The binder covered a patch made mostly of loops, with a few strand residues, on a Streptomyces protein that contains a putative carbohydrate-binding module of glycosyl hydrolase family 98. The patch offered exposed tyrosines and a valine alongside loops rich in aspartate and serine. All structures were modelled, and every gain, loss or unchanged result below was a computational estimate, not a measurement.

Target sequence: MNVKRRTFTAITAMSIAGFCLPTAPIAVAATVNQGSQEQYLSEIDPLRSEYGVENESAEIDGEQYSQSVAMRADKSYVPYGDAEYNLGRKWRSFDATIGLRDDSPSESVLKFEVFGDGKVLYEEQMEIGESSEIDLNVSGKLRLTLKVSYQSSEDIDSYCYGVWGDARLSTP

Starting binder, 70 residues: SEELERVDNSPADAAQIKALKVQLDALLALGEMSPAEQALFYSLRDQLFKVWDRKAEKRREVLRRQRAAQ

Predicted structure:
């Protein structure tokens, strides 16, 4: 099976200066050329990542998230996955829908953590069938780290996948 | 569901996983592993993860069929 890899950065910006209108005909056109830029994390090479971190299309609670980062964890052998990304202080927001991949065992519990420059910005424990939309301020951050760690009390005889569904950065 | 329980509780998979984990846990108990022992550990871990991958694929198949039947 061939996996298509997209190595390109999809940031395209056309700067259009605001103007005084003699009439008000082109609000729609101005909107097309201004506003936020988005960058999916699945389109960026991380600065580092643990074993079992993959860019993929993933399903959380029956919903498909086509540009996601998935991280595996199990109790004994790979107890967490993480990945670190260079933000370069260029980004304002980080957004994702987080949850466990649907093929995880029903007793799975994972902890999701987001760090900005080494400080915790977000953490949440999640079980299969749950999802959470997160929207975090990352203004001024040089580095972003996403981490998923095993939290089930018993040794589940499987690994579990935490998903950062459609994880993306944006500017205003 | 009964189908998901059959995937999760396959006796052949359980025996294979148990055999791999006995070896992996024995290697971890050494504390410090030689290069040969590290190579064996990663090989066995990869084999274990392939079994877990197959179980996950079977679970996905069952879930897809159940959702399509709704």
């Amino acid at each position: 099976m061939n996996v298509k890899r997209r190595t390109f950065t999809a940031i395209t910006a056309m700067s259009i200066a605001g103007f005084c209108l003699p009439t008000a005909p082109i609000a729609v056109a101005a909107t097309v050329n201004q506003g936020s830029q988005e960058q999916y994390l699945s389109e960026i090479d991380p600065l580092r990542s643990e074993y079992g971190v993959e860019n993929e299309s993933a399903e959380i609670d029956g919903e498909q998230y086509s540009q996601s980062v998935a991280m595996r964890a199990d109790k004994s052998y790979v107890p967490y996955g993480d990945a670190e990304y260079n933000l370069g202080r260029k980004w304002r927001s980080f957004d994702a829908t987080i949850g466990l991949r649907d093929d995880s065992p029903s007793e799975s519990v994972l902890k999701f953590e987001v760090f900005g420059d080494g400080k915790v910005l977000y953490e949440e424990q999640m079980e299969i069938g749950e999802s959470s939309e997160i929207d975090l301020n990352v203004s001024g951050k040089l580095r972003l780290t996403l981490k998923v760690s095993y939290q089930s009390s018993e040794d589940i005889d499987s690994y579990c996948y935490g998903v950062w569904g459609d994880a993306r950065l944006s500017t205003p | 569901s009964e189908e998901l329980e059959r995937v999760d509780n396959s006796p052949a998979d359980a025996a294979q996983i148990k055999a791999l984990k006995v070896q992996l846990d024995a290697l971890l108990a050494l504390g410090e592993m030689s290069p040969a022992e590290q190579a064996l550990f990663y090989s066995l871990r990869d084999q274990l993860f392939k079994v877990w991958d197959r179980k996950a694929e079977k679970r996905r198949e069952v879930l897809r069929r159940q959702r399509a039947a709704q």

In the starting model, the binder's second and third helices closed around target Tyr77. The third helix then ran past target Asp157, Ser158 and Tyr159 to the acidic loop bearing Asp102 and Asp103. Each variant was compared with the reference, meaning the best design up to that point, which was initially the starting binder.

## Variant 1: K21N

Binder Lys21, in the second helix, lay against target Tyr77 and formed a salt bridge with target Asp157. With asparagine in its place, predicted affinity was far lower, and the mutation was dropped.

The variant could not be placed on the target with confidence, so it had no reliable contacts to examine. Asparagine is short and neutral, and probably could neither pair with the aspartate nor cover the tyrosine ring as lysine had.

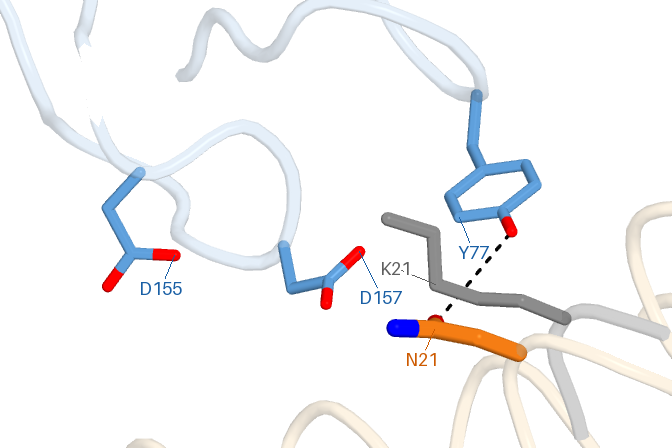
K21N near target Tyr77, Asp155 and Asp157, with the old side chain in gray, the new one in orange and target residues in blue. These views use one predicted model apiece and draw its polar contacts as dashes; the text follows the consensus of the predictions, so the two can differ.

## Variant 2: A12E

Binder Ala12, also in the second helix, had no consistent contact with the target. Changing it to glutamate left predicted affinity about the same, and the reference stayed.

Glu12 did not engage the target either, although elsewhere binder Phe49 lost contact with target Arg72. The added charge was presumably too far from the acidic surface to matter.

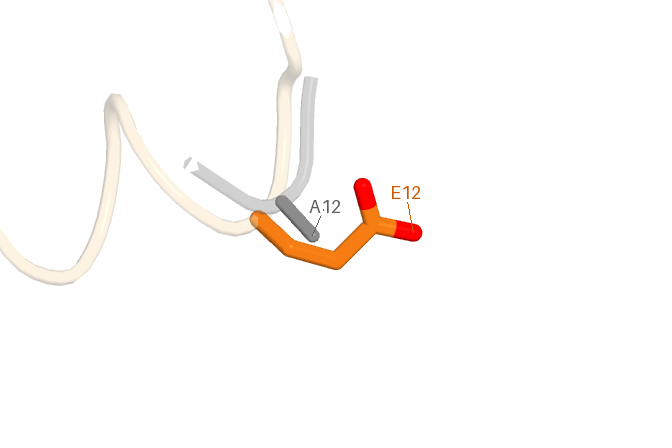
A12E, with no target residue near enough to be drawn.

## Variant 3: R59K

In the third helix, binder Arg59 rested against target Asp103 and Pro105. The lysine variant was expected to bind about as well as the reference and was not adopted.

Lys59 stayed against Asp103 and hydrogen-bonded to its backbone, but no longer reached Pro105. Neighboring binder Arg60 lost its salt bridge to Asp103. The gains and losses may have balanced, with either long, positive side chain suiting this acidic loop.

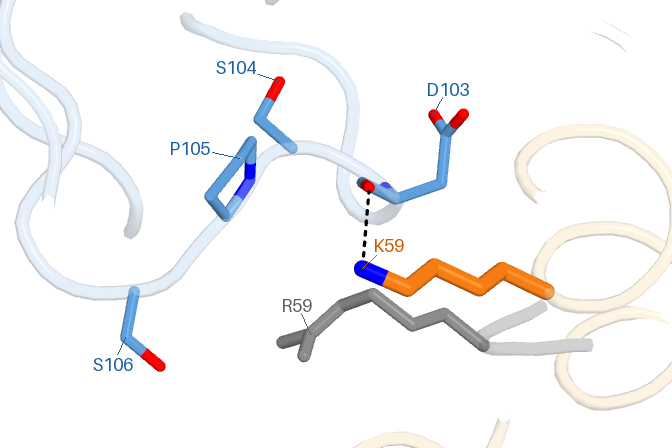
R59K beside target Asp103, Ser104, Pro105 and Ser106.

## Variant 4: L24F

Binder Leu24 was one of the second-helix residues surrounding target Tyr77. Phenylalanine here made a much poorer predicted binder, so leucine was retained.

Phe24 still touched Tyr77, and binder Trp52 now did too. However, binder Phe41 lost that tyrosine, and binder Arg45 lost both it and target Val78. A larger, rigid ring probably crowded the pocket and changed how the tyrosine sat between the helices.

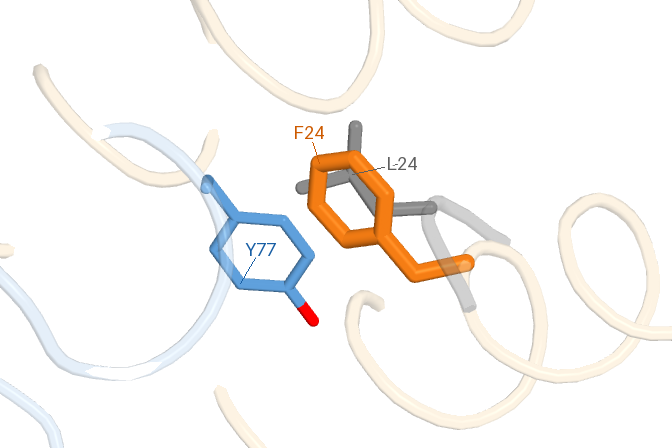
L24F next to target Tyr77.

## Variant 5: R45G

Binder Arg45, in the third helix, lay across target Tyr77 and Val78. Removing its side chain had no clear effect on predicted affinity, and the reference was unchanged.

Gly45 made no lasting target contact, and binder Phe41 again lost Tyr77. These contacts therefore seemed dispensable. Since they had also vanished with L24F, their loss alone was unlikely to explain that variant's large drop.

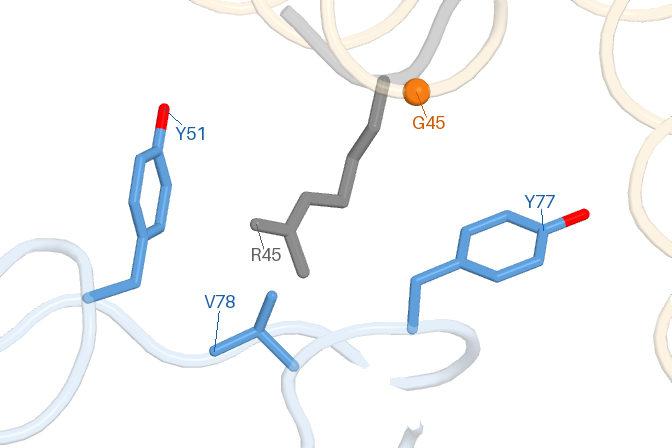
R45G with target Tyr51, Tyr77 and Val78.

## Variant 6: D25E

Binder Asp25 hydrogen-bonded to target Tyr77 from the second helix. Lengthening it to glutamate gave a comparable predicted binder, which was not carried forward.

Glu25 had no stable contact with the target. Binder Lys21 and Leu28 slipped off Tyr77 while binder Phe49 and Trp52 moved against it, and binder Arg45 lost target Val78. The hydrogen bond appeared not to be essential, perhaps because other side chains still covered the ring.

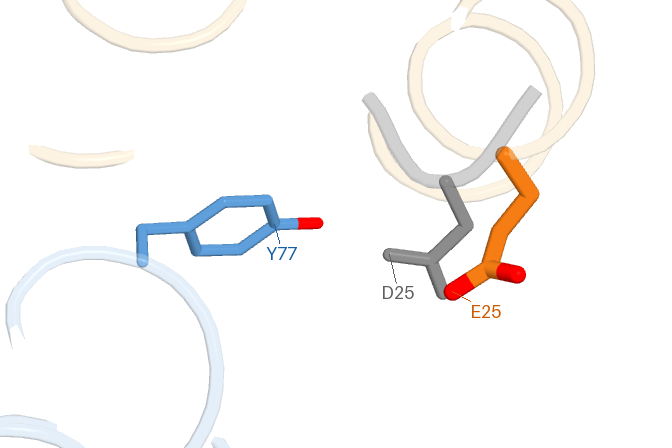
D25E next to target Tyr77.

## Variant 7: K21F

This mutation put phenylalanine in place of binder Lys21, which touched target Tyr77 and paired with target Asp157. Predicted affinity decreased sharply, and lysine was kept.

Phe21 preserved the contact with Tyr77 but could not form the salt bridge. Together with K21N, this suggested that neither a neutral polar group nor a hydrophobic ring was enough, and that the position needed a positive charge within reach of Asp157.

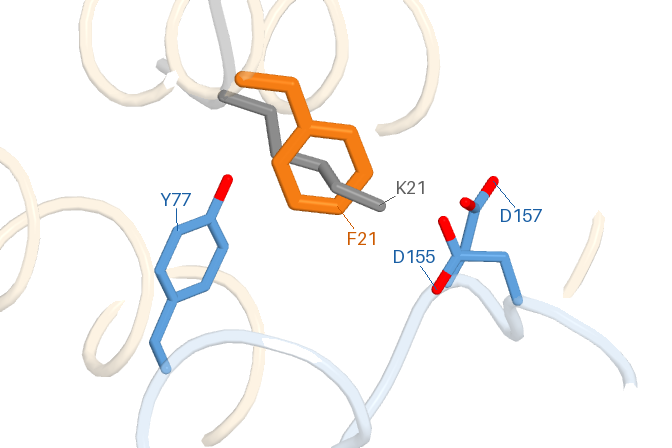
K21F near target Tyr77, Asp155 and Asp157.

## Variant 8: A56H

Binder Ala56, in the third helix, touched only target Asp103. The histidine variant was expected to be a stronger binder and became the reference.

His56 fitted against target Asp103 and Tyr159, hydrogen-bonding to the backbone of each and to the side chains of target Asp103 and Ser158. Binder Arg59 also gained a hydrogen bond to the backbone of target Ser104. The imidazole ring, which can both donate and accept hydrogen bonds, likely filled a polar gap and linked the two target loops.

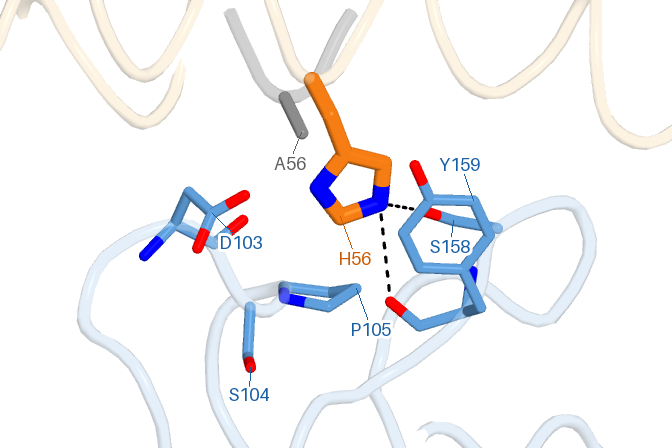
A56H among target Asp103, Ser104, Pro105, Ser158 and Tyr159.

## Variant 9: N9Y

Binder Asn9 sat in the loop before the second helix and did not reliably reach the target. With tyrosine there, predicted affinity increased, and the new reference carried N9Y+A56H.

Tyr9 hydrogen-bonded to the backbone of target Asp157. Meanwhile binder Lys21 lost contact with target Tyr77, and binder Arg60 lost its salt bridge to target Asp103. The longer side chain probably gave the binder's loop an attachment to the target that outweighed those losses.

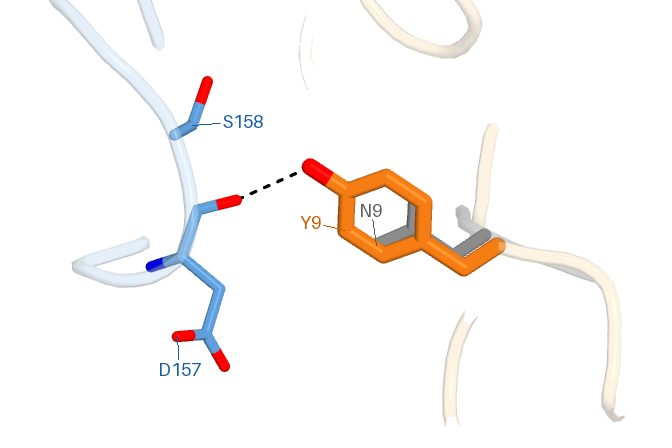
N9Y near target Asp157 and Ser158.

## Variant 10: A12E

Glutamate was now tested on the N9Y+A56H reference, where binder Ala12 still lacked any regular target contact. Predicted affinity was essentially unchanged, and alanine remained.

Glu12 again stayed clear of the target. Even with nearby binder Tyr9 engaged, position 12 seemed to lie outside the interface.

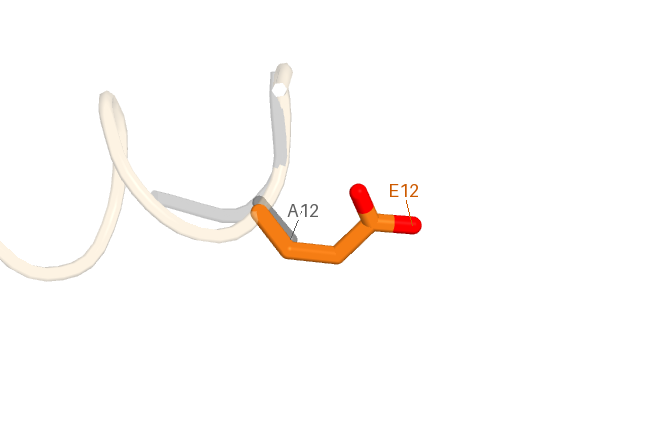
A12E on the N9Y+A56H reference, with no target residue within drawing distance.

## Variant 11: W52M

Binder Trp52, in the third helix, touched target Asp74, Tyr77, Asp157, Ser158 and Tyr159, and hydrogen-bonded to the backbone of Asp157. Predicted affinity was higher with methionine, so W52M joined the reference.

Met52 kept the contacts with target residues 157 to 159 but gave up Asp74, Tyr77 and the hydrogen bond. Binder His56 also lost its bond to the backbone of target Asp103. In exchange, binder Tyr9 settled against target Asp157, while binder Lys21 regained target Tyr77 and hydrogen-bonded to the backbone of target Ile156. Removing the bulky indole may have let these neighbors sit closer to the target.

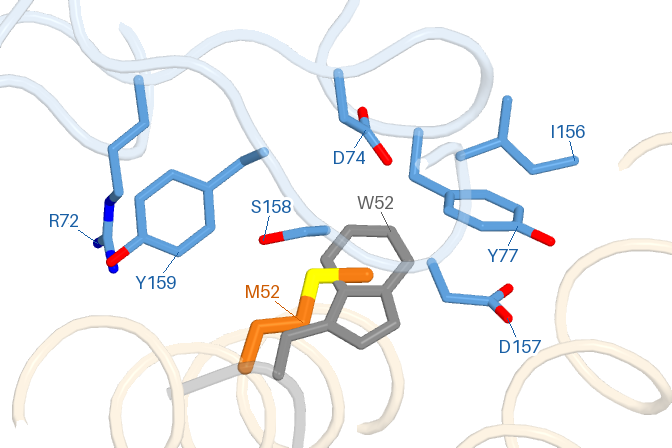
W52M amid target Arg72, Asp74, Tyr77, Ile156, Asp157, Ser158 and Tyr159.

## Variant 12: H56Y

Binder His56 hydrogen-bonded to target Asp103, Ser158 and the backbone of Tyr159, and lay against Asp103 and Tyr159. Substituting tyrosine produced a poorer predicted binder, and the reference stood.

Tyr56 kept the packing and the backbone bond and also reached target Pro105, but the bonds to Asp103 and Ser158 disappeared. Among other shifts, binder Arg60 exchanged its contacts with target Ser57 and Arg101 for a salt bridge to Asp103. The longer ring probably could not place a polar group where histidine had, and extra packing did not compensate.

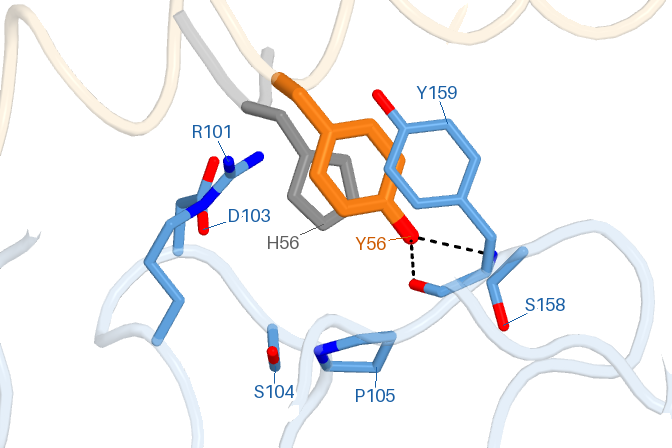
H56Y with target Arg101, Asp103, Ser104, Pro105, Ser158 and Tyr159.

## Variant 13: L28I

Binder Leu28, in the second helix, bordered target Tyr77. Its isomer isoleucine made little difference to predicted affinity and was not taken up.

Ile28 maintained the contact with Tyr77, and binder Lys21 gained packing against target Asp157. This side of the pocket apparently tolerated a change in branching when size and hydrophobicity were conserved.

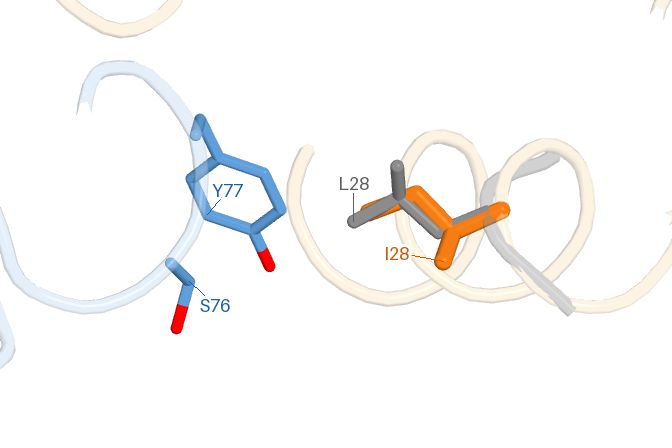
L28I beside target Ser76 and Tyr77.

## Variant 14: F49M

From the third helix, binder Phe49 touched target Tyr51, Arg72, Asp74, Val78 and Tyr159. Predicted affinity held roughly level with methionine, so phenylalanine stayed.

Met49 reached all of these except Asp74, and binder Arg45 gained a hydrogen bond to the backbone of target Tyr77. The site seemed to accept a sizeable hydrophobic side chain whether or not it was aromatic.

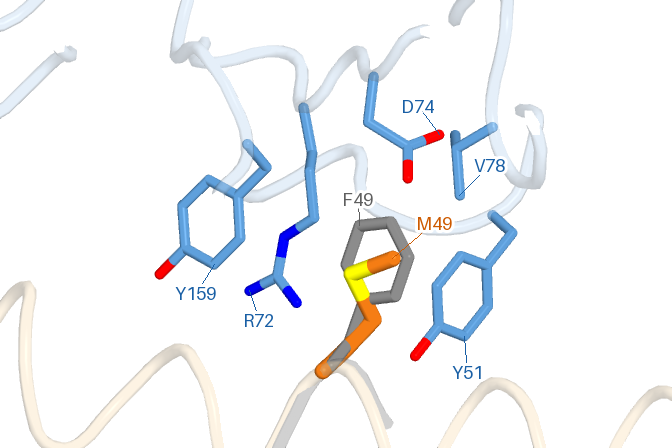
F49M with target Tyr51, Arg72, Asp74, Val78 and Tyr159.

## Variant 15: M52F

Binder Met52 nestled against target Asp157, Ser158 and Tyr159. The phenylalanine variant was a similar predicted binder, and methionine was retained.

Phe52 touched the same target residues. An aromatic ring was thus acceptable here, which suggested that the earlier gain had come from shedding tryptophan's bulk more than from anything particular to methionine.

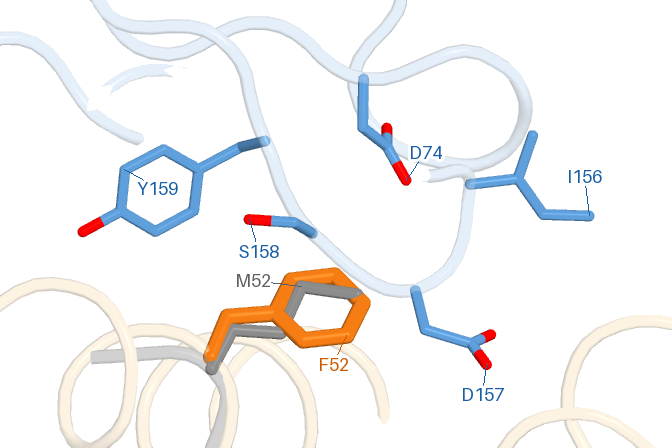
M52F near target Asp74, Ile156, Asp157, Ser158 and Tyr159.

## Variant 16: H56A

This mutation restored the original alanine in place of binder His56, which bridged target Asp103, Ser158 and Tyr159. The variant was expected to be a weaker binder, and histidine was kept.

Ala56 only grazed Asp103 and Tyr159, and the position's hydrogen bonds were gone. Binder Arg59 lost its packing against Asp103, while binder Arg60 shifted much as it had with H56Y. With both a smaller and a larger residue faring worse, histidine's advantage probably lay in its well-placed hydrogen bonds.

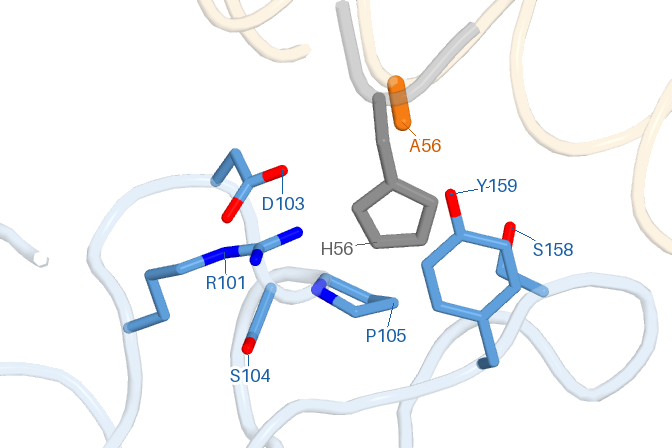
H56A with target Arg101, Asp103, Ser104, Pro105, Ser158 and Tyr159.

## The best design

The best design was variant 11, carrying N9Y+W52M+A56H. Its predicted affinity was far higher than that of the starting binder, and its interface was modelled with confidence.

Final sequence: SEELERVDYSPADAAQIKALKVQLDALLALGEMSPAEQALFYSLRDQLFKVMDRKHEKRREVLRRQRAAQ

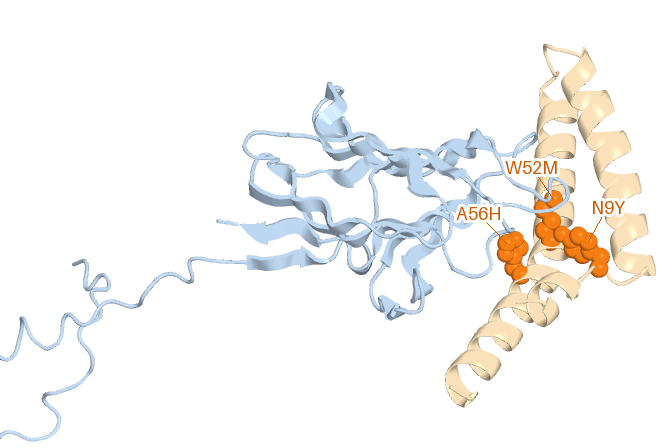
The whole final complex, with the target in pale blue, the binder in pale orange and side chains that differ from the start as orange spheres.

## What the predictions favored

Around target Tyr77, the predictions favored a hydrophobic pocket without excess bulk. Binder position 24 needed leucine over phenylalanine, whereas position 28 accepted leucine or isoleucine. Binder position 49, over target Tyr51 and Val78, took phenylalanine or methionine.

Along the target loop from Ile156 to Tyr159, they favored binder Lys21 paired with Asp157, binder Tyr9 reaching that residue's backbone, and methionine or phenylalanine at binder position 52. Binder position 56 did best with histidine, linking this loop to target Asp103, and either arginine or lysine served at position 59. Binder positions 12, 25 and 45 tolerated the mutations tried.

The changes to avoid, by these predictions, were removing the positive charge at binder position 21, crowding position 24, keeping tryptophan at 52, and trading the hydrogen bonds of His56 for a smaller or bulkier side chain.